# Side-chain replacements in a minibinder against a Burkholderiales lipoprotein

The site on this Burkholderiales lipoprotein with a Yx(FWY)xxD motif poses a mixed chemical problem. Stretches rich in glycine and alanine offer mostly backbone and methyl groups, while aromatic and charged side chains lie alongside them.

Target sequence: MKQSTFAAAFALSFFAAVAAQAQPVMRDGVLADAAGRTLYTFDKDAPGKSNCTGGCLAAWPAYIAKADAAATGEFGLIADTRQWTMNGKPLYYYGGDAKPGDRSGDGQGGVWHAVTSRPVANARPTAKPGGPNPDY

Starting 93-residue helical minibinder: GEEEELEKLFETLIMMKFMLAAMQDPGNRKDFLEFAKKYGDEYSPAANFLKDFLKKPEERQKEIIETYKEYVKEYEEYAEELEKEKEKEKEKQ

Here is the predicted structure of the unmutated complex.
């Protein structure tokens, strides 16, 4: 593609700006968006595939990336919907959370879970295995 | 494909807007609950969510509504972006 150099420069600029604004972050031990809204996984999803549709999404809105977002590290995007994933698991909000930091969706129905970081102390910057993680 | 995902997106957005109306106005709640049951079996995440919302104190409800408006706006922006992407693809042809 003749646009590769231009696209690379464009993607680098957009990637840096969009990733810094849209990429999930850890806040107070749970994964959240930049505004601090807690993110959840759904046990009935398959890797890279959301099974929360219709009325489910009205209660658990999908966390949708901006148009120019790109996958980075453990965070990916479902190609058709641009929904963020973490380690392949689609991410959602819970409509009943009122304020940043709320996590009232955790444990609902036994199948909805707030995403916690692996149990690492902030003072321990060791490399982590990338295998199956029980934090899901 | 993309056309099917856009249709699903608009259906979701309509449902979310209907939910938001039901959260803000008691007159819309019965209609929303009947609508949600028509599209679900005895398990209706949307109906259960609205019922739980209605049990909360009014100040908590107002906070939930303001955050829910953000979800609706984000879905509207997503729909606009997806439509723009489809237009750009057509212009390349």
């Amino acid at each position: 593609m003749k646009q590769s150099t231009f696209a690379a420069a464009f993607a680098l600029s957009f990637f840096a700006a969009v990733a810094a604004q849209a990429q999930p972050v850890m806040r107070d031990g749970v994964l959240a968006d930049a505004a601090g809204r807690t993110l959840y996984t759904f046990d009935k999803d398959a890797p890279g595939k959301s099974n929360c549709t219709g009325g489910c999404l009205a209660a658990w809105p999908a966390y949708i990336a901006k148009a120019d977002a790109a996958a980075t590290g453990e965070f990916g995007l479902i190609a058709d919907t641009r929904q963020w994933t973490m380690n392949g698991k689609p991410l959602y909000y819970y409509g009943g959370d009122a304020k940043p930091g709320d996590r009232s969706g955790d444990g609902q129905g036994g199948v909805w879970h707030a995403v916690t970081s692996r149990p690492v102390a902030n003072a321990r910057p060791t490399a982590k295995p990338g295998g199956p993680n029980p934090d899901y | 494909g993309e056309e099917e995902e856009l249709e699903k997106l608009f259906e979701t957005l309509i449902m979310m807007k209907f939910m938001l109306a039901a959260m803000q106005d008691p007159g819309n709640r019965k209609d929303f609950l009947e609508f949600a049951k028509k599209y679900g079996d005895e398990y209706s995440p949307a109906a259960n969510f609205l019922k739980d919302f209605l049990k909360k104190p009014e100040e908590r409800q107002k906070e939930i509504i303001e955050t829910y408006k953000e979800y609706v706006k984000e879905y509207e922006e997503y729909a606009e972006e997806l439509e723009k992407e489809k237009e750009k693809e057509k212009e390349k042809q």

All structures and binding effects described here are computed, not measured. Each variant is made from the running best, initially the starting design, and every replacement is in the binder.

## E to K at position 5, E to I at position 70

This pair is predicted to leave binding about the same. In helix 1, K5 replaces a like-charge approach to target D80 with a hydrogen bond to its backbone. In helix 4, I70 gives up a salt bridge to target R37. Gain and loss may cancel, and neither replacement is kept.

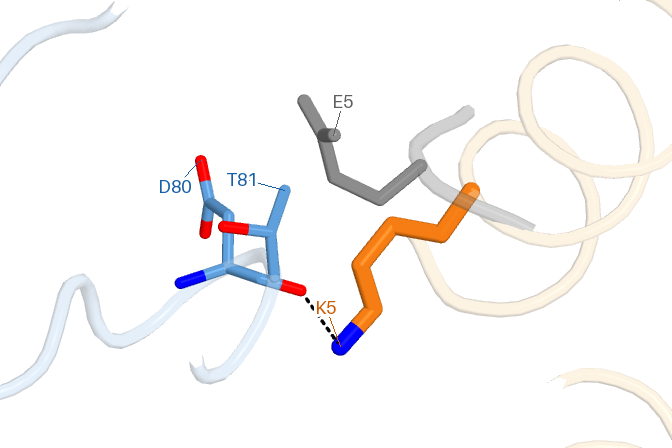
E to K at position 5 is shown near target D80 and T81, with the old side chain gray, the new one orange and target residues blue. Dashes in these pictures mark polar contacts in a single prediction; some don't hold up in repeat predictions, and the text doesn't count them.

## E to F at position 70, Y to F at position 75

No appreciable change in binding is expected from these helix 4 replacements. F70 trades the salt bridge for packing against target A20, R37 and Y93, while F75 lacks the hydroxyl that bonds to the backbone of target A62. Binder E74 also switches from target R37 to Q21. New packing may offset the polar losses, and the starting design stays.

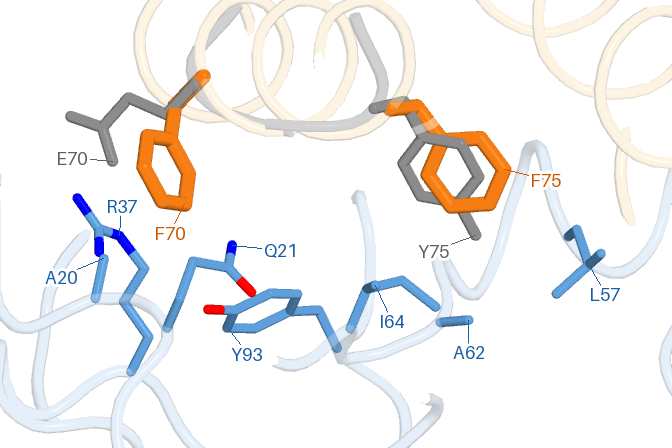
E to F at position 70 and Y to F at position 75 are shown with target A20, R37, A62 and Y93.

## E to Y at position 5, A to L at position 46, R to E at position 60, Y to L at position 78

Predicted binding holds level, so the set is dropped. Y5 moves from target D80 to T81, L46 in helix 3 reaches target A58 and A59, and E60 pairs with target K99 instead of D102. The smaller L78 keeps target I64 but loses T81 and R82, possibly cancelling gains elsewhere.

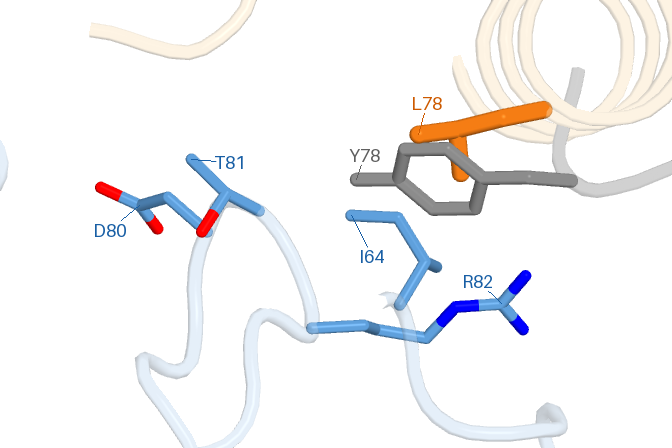
Y to L at position 78 is shown with target I64, D80, T81 and R82.

## A to E at position 46, E to R at position 63, I to A at position 64, E to R at position 70

This variant is expected to be a weaker binder and is set aside. E46 still meets target G55, and R63 rests on target A98. However, A64 in helix 4 no longer reaches target G96, and R70 cannot form a salt bridge with the similarly charged target R37. Since earlier variants tolerate losing that bridge, the shortened side chain at 64 is a plausible cause.

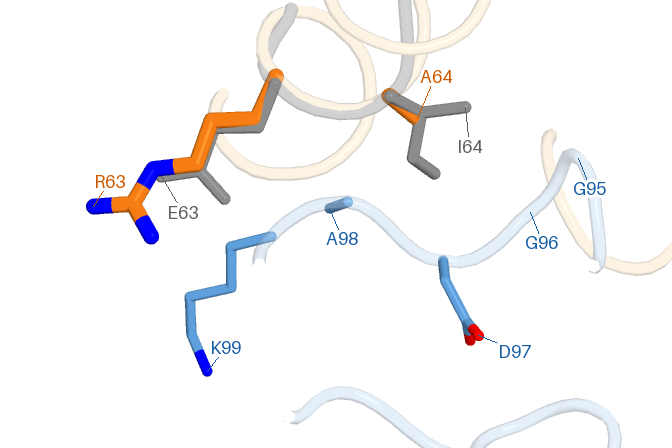
I to A at position 64 and E to R at position 63 are shown along target G95 to K99.

## M to I at position 15, F to L at position 49

Together, I15 and L49 are predicted to boost binding, and the variant becomes the running best. In helix 1, M15 meets only target G55, whereas the branched I15 also covers G54 and A58. In helix 3, L49 retains target A59, Y94 and G95 but releases G96. Compact aliphatic groups may fit these small residues more closely, though neither replacement can be credited alone.

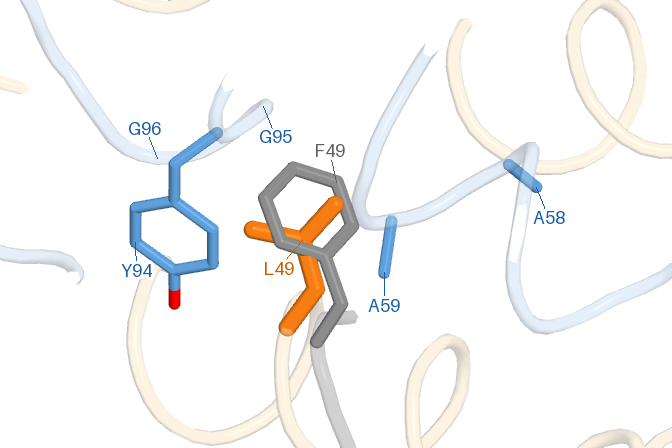
F to L at position 49 is shown with target A59, Y94, G95 and G96.

## E to D at position 42, T to M at position 67

The modelled effect on binding is negligible, and the running best stands. In helix 3, D42 loses a backbone-to-backbone hydrogen bond with target C56. In helix 4, M67 exchanges a hydrogen bond to the backbone of target A98 for packing against R37, D97, A98 and K99, which may compensate.

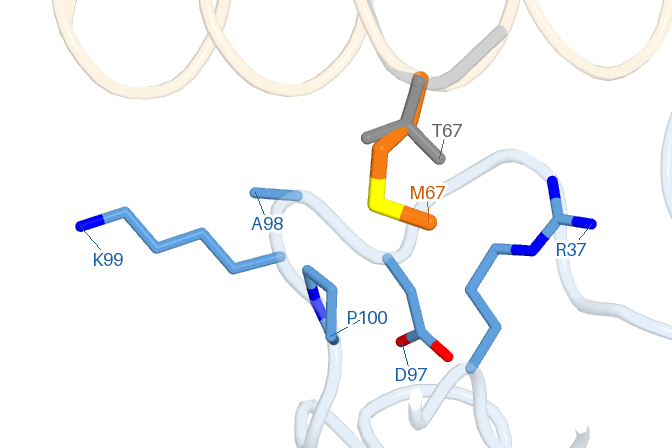
T to M at position 67 is shown with target R37 and D97 to P100.

## T to V at position 12, Y to L at position 71

This variant is expected to bind about as well as the running best and is not kept. V12 in helix 1 adds target G54 to its contact with L57. L71 in helix 4 holds target P61 and Y93 but loses R37, so packing gained on one helix may balance packing lost on the other.

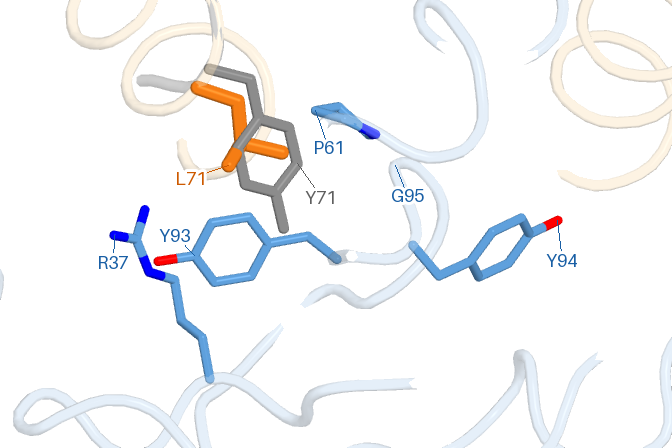
Y to L at position 71 is shown with target R37, P61 and Y93.

## P to M at position 45, I to S at position 64, E to I at position 74, E to D at position 81

The combination is predicted to diminish binding and is discarded. M45 in helix 3 extends beyond target C56 to the target's aromatic F42, W60 and W112, and D81 preserves the salt bridge to target R82. Against that, S64 loses target G96 and I74 forfeits a salt bridge to target R37. These losses may mask a benefit at 45.

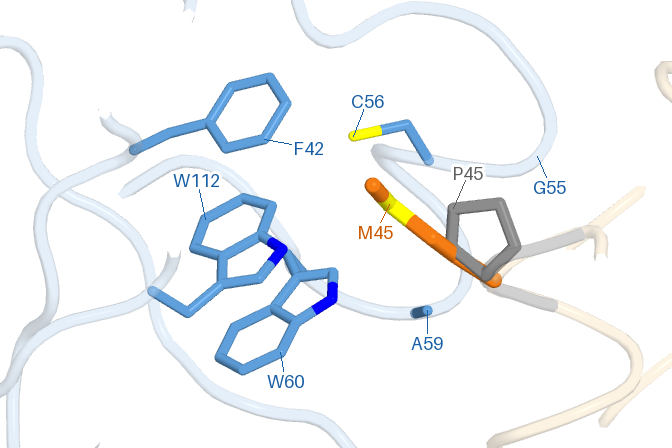
P to M at position 45 is shown with target F42, C56, W60 and W112.

## I to V at position 15, L to A at position 49, I to K at position 64, E to G at position 81

A far weaker binder is expected, and nothing is carried forward. The variant cannot be placed reliably on the target, so its contacts are unknown. Plausible causes include smaller side chains at 15 and 49, a charge at the nonpolar contact made by 64, and a helix-destabilizing glycine replacing a partner of target R82.

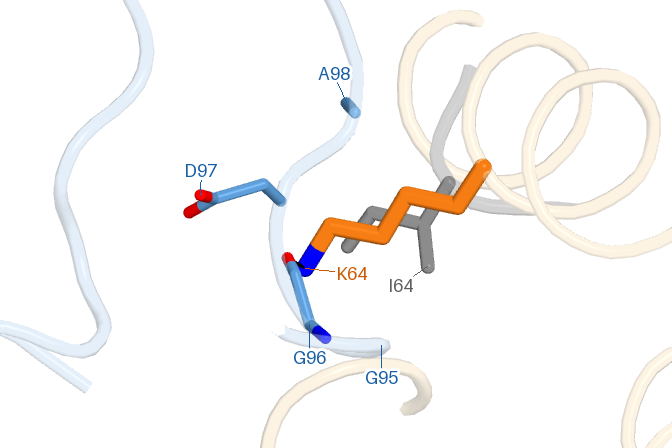
I to K at position 64 is shown with target G95 to A98.

## E to L at position 5, T to V at position 12, R to A at position 29, P to F at position 45

This variant is expected to be a stronger binder and becomes the running best. Where P45 meets only target C56, F45 also lies against target F42, W60 and W112, a natural setting for an aromatic ring. L5 removes the like charge near target D80 and touches T81, while V12 adds target G54. Position 29, in helix 2, makes no lasting contact before or after. The aromatic packing is an appealing explanation, but it is not isolated.

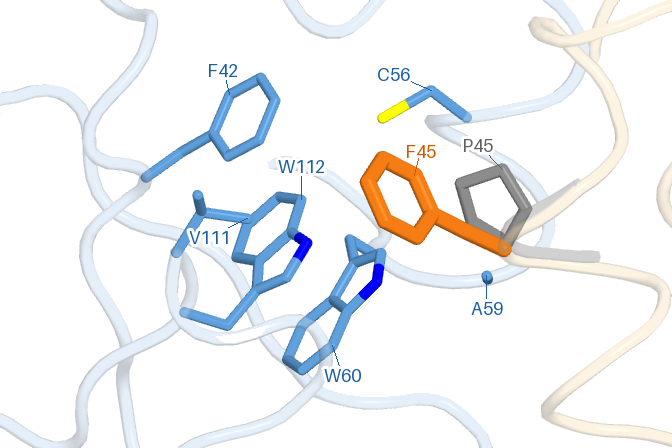
P to F at position 45 is shown with target F42, C56, W60 and W112, with the old binder laid onto the new pose.

## Y to F at position 43, F to E at position 45

Computed binding is essentially unchanged, so binder Y43 and F45 stay. Either ring at 43 covers target G55. E45 loses target F42 but still packs against C56, W60 and W112, and it accepts hydrogen bonds from the tryptophans. Their indole NH groups apparently offer a polar alternative to ring packing.

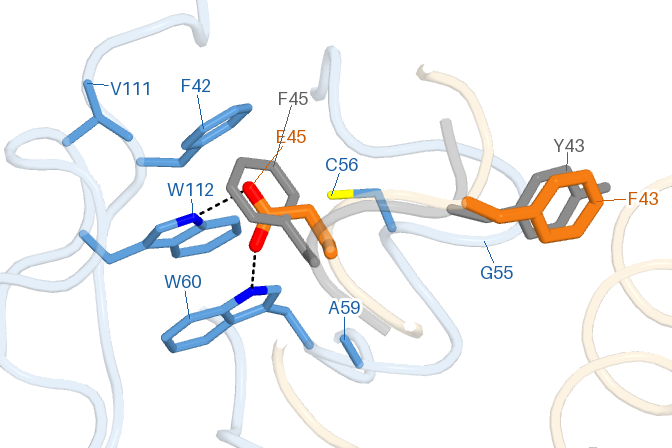
F to E at position 45 and Y to F at position 43 are shown with target F42, G55, W60 and W112.

## E to T at position 42, Y to H at position 43, D to L at position 52, K to V at position 69

These replacements are predicted to diminish binding sharply and are dropped. No dependable bound structure emerges, so new contacts cannot explain the result. In the running best, E42 and Y43 engage target G54 to C56, while D52 and K69 make little or no contact. Disruption at 42 and 43 is possible, as is helix destabilization by the β-branched T and V.

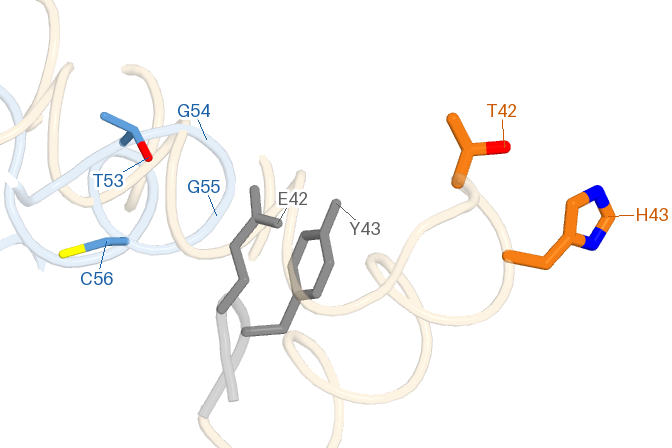
E to T at position 42 and Y to H at position 43 are shown near target T53 to C56, with the variant laid onto the earlier design's pose.

## L to F at position 5, V to A at position 12

Weaker binding is predicted for this helix 1 pair, which is not adopted. F5 touches target T81 as L5 does, but A12 keeps only target L57 and loses G54. Binder I15 and E42 also lose interactions with target G55, suggesting a looser fit along these glycines.

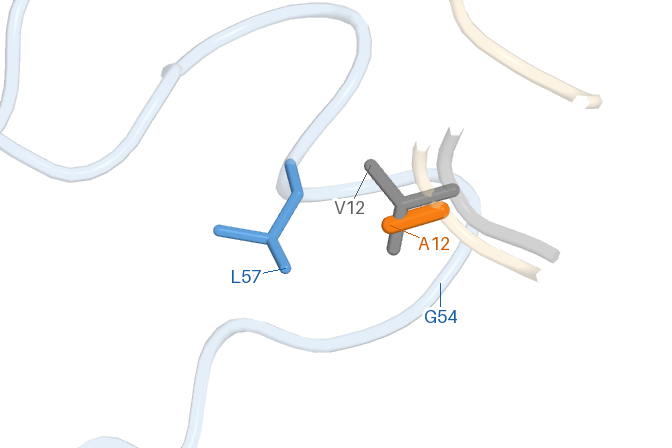
V to A at position 12 is shown with target G54 and L57.

## E to V at position 63, I to Q at position 64

The variant is expected to be a weaker binder, and the running best is retained. V63 loses a salt bridge to target K99. Q64 still meets target G96 and A98 and even bonds to the backbone of G95, but binder Y68 loses its packing on target A58, and binder E42 its bond to target G55. Shielding an amide from water may cost more than its hydrogen bond returns.

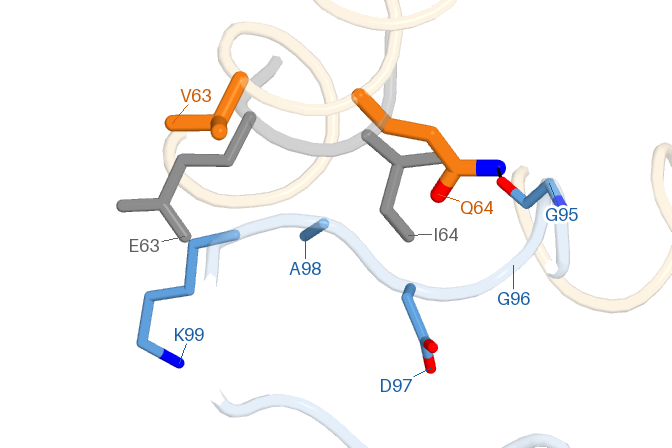
I to Q at position 64 and E to V at position 63 are shown along target G95 to K99.

## E to D at position 42, K to Q at position 62

Predicted binding scarcely moves, and neither replacement is kept. D42 gives up packing on target G54 and hydrogen bonds to the backbone of G55 and C56, which suggests these are dispensable. Position 62, in helix 4, has no persistent partner on the target as K or Q.

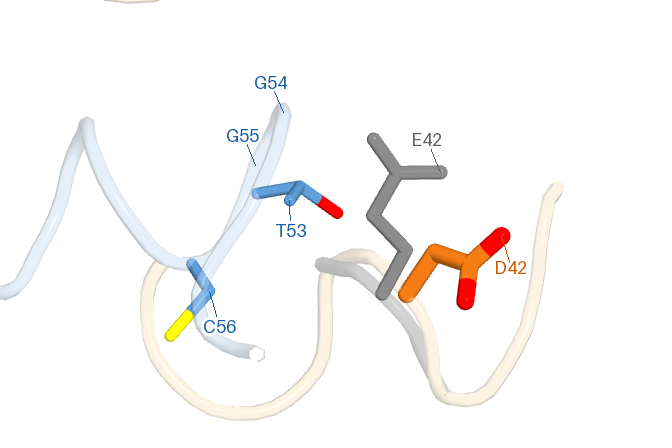
E to D at position 42 is shown with target T53 to C56.

## E to D at position 42, E to A at position 63

This pair is predicted to be neutral for binding and is not carried forward. D42 again only grazes target G55 and C56, while A63 keeps target A98 but loses K99. That salt bridge thus appears optional, pointing to Q64 as the likelier liability in the variant with V63.

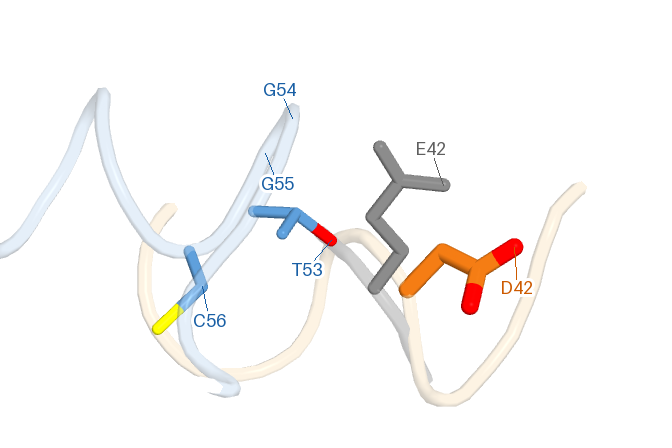
E to D at position 42 is shown beside target T53, G54, G55 and C56.

## The resulting design and what the target favors

The overall best design is expected to be a stronger binder than the start. It carries E to L at position 5, T to V at position 12, M to I at position 15, R to A at position 29, P to F at position 45 and F to L at position 49.

Final sequence: GEEELLEKLFEVLIIMKFMLAAMQDPGNAKDFLEFAKKYGDEYSFAANLLKDFLKKPEERQKEIIETYKEYVKEYEEYAEELEKEKEKEKEKQ

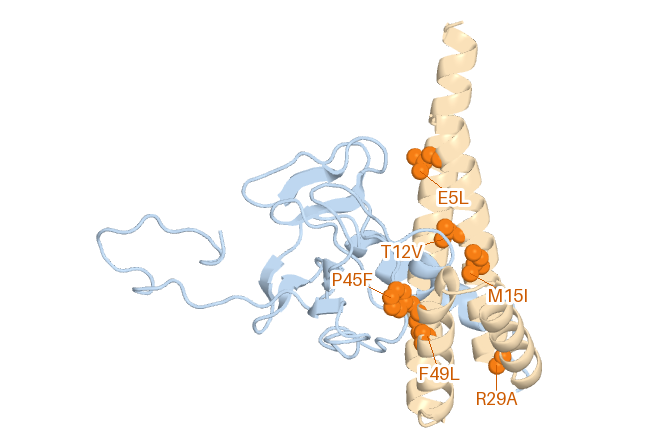
The final complex is shown with the target pale blue, the binder pale orange and side chains that differ from the start as orange spheres.

Because the replacements come in groups, preferences at single positions remain inferences. The predictions favor medium-sized aliphatic side chains against the target's small residues: binder V12 and I15 along target G54 to A58, binder L49 between target A59 and Y94 to G96, and binder I64 on target G96 and A98. Position 45 suits a side chain that reaches target W60 and W112, whether F by packing or E with added hydrogen bonds. Binder L5 sits on target T81, and the helix 4 tyrosines at 68, 71, 75 and 78 extend the interface through packing and bonds to the target backbone.

Salt bridges to target R37, K99 and D102 appear individually negotiable. The predictions argue against trimming positions 12 or 49 to alanine and suggest caution in changing 42 and 43 together. Most consistently, they disfavor a small, polar or charged residue at binder position 64, since every variant that replaces this isoleucine is predicted to diminish binding.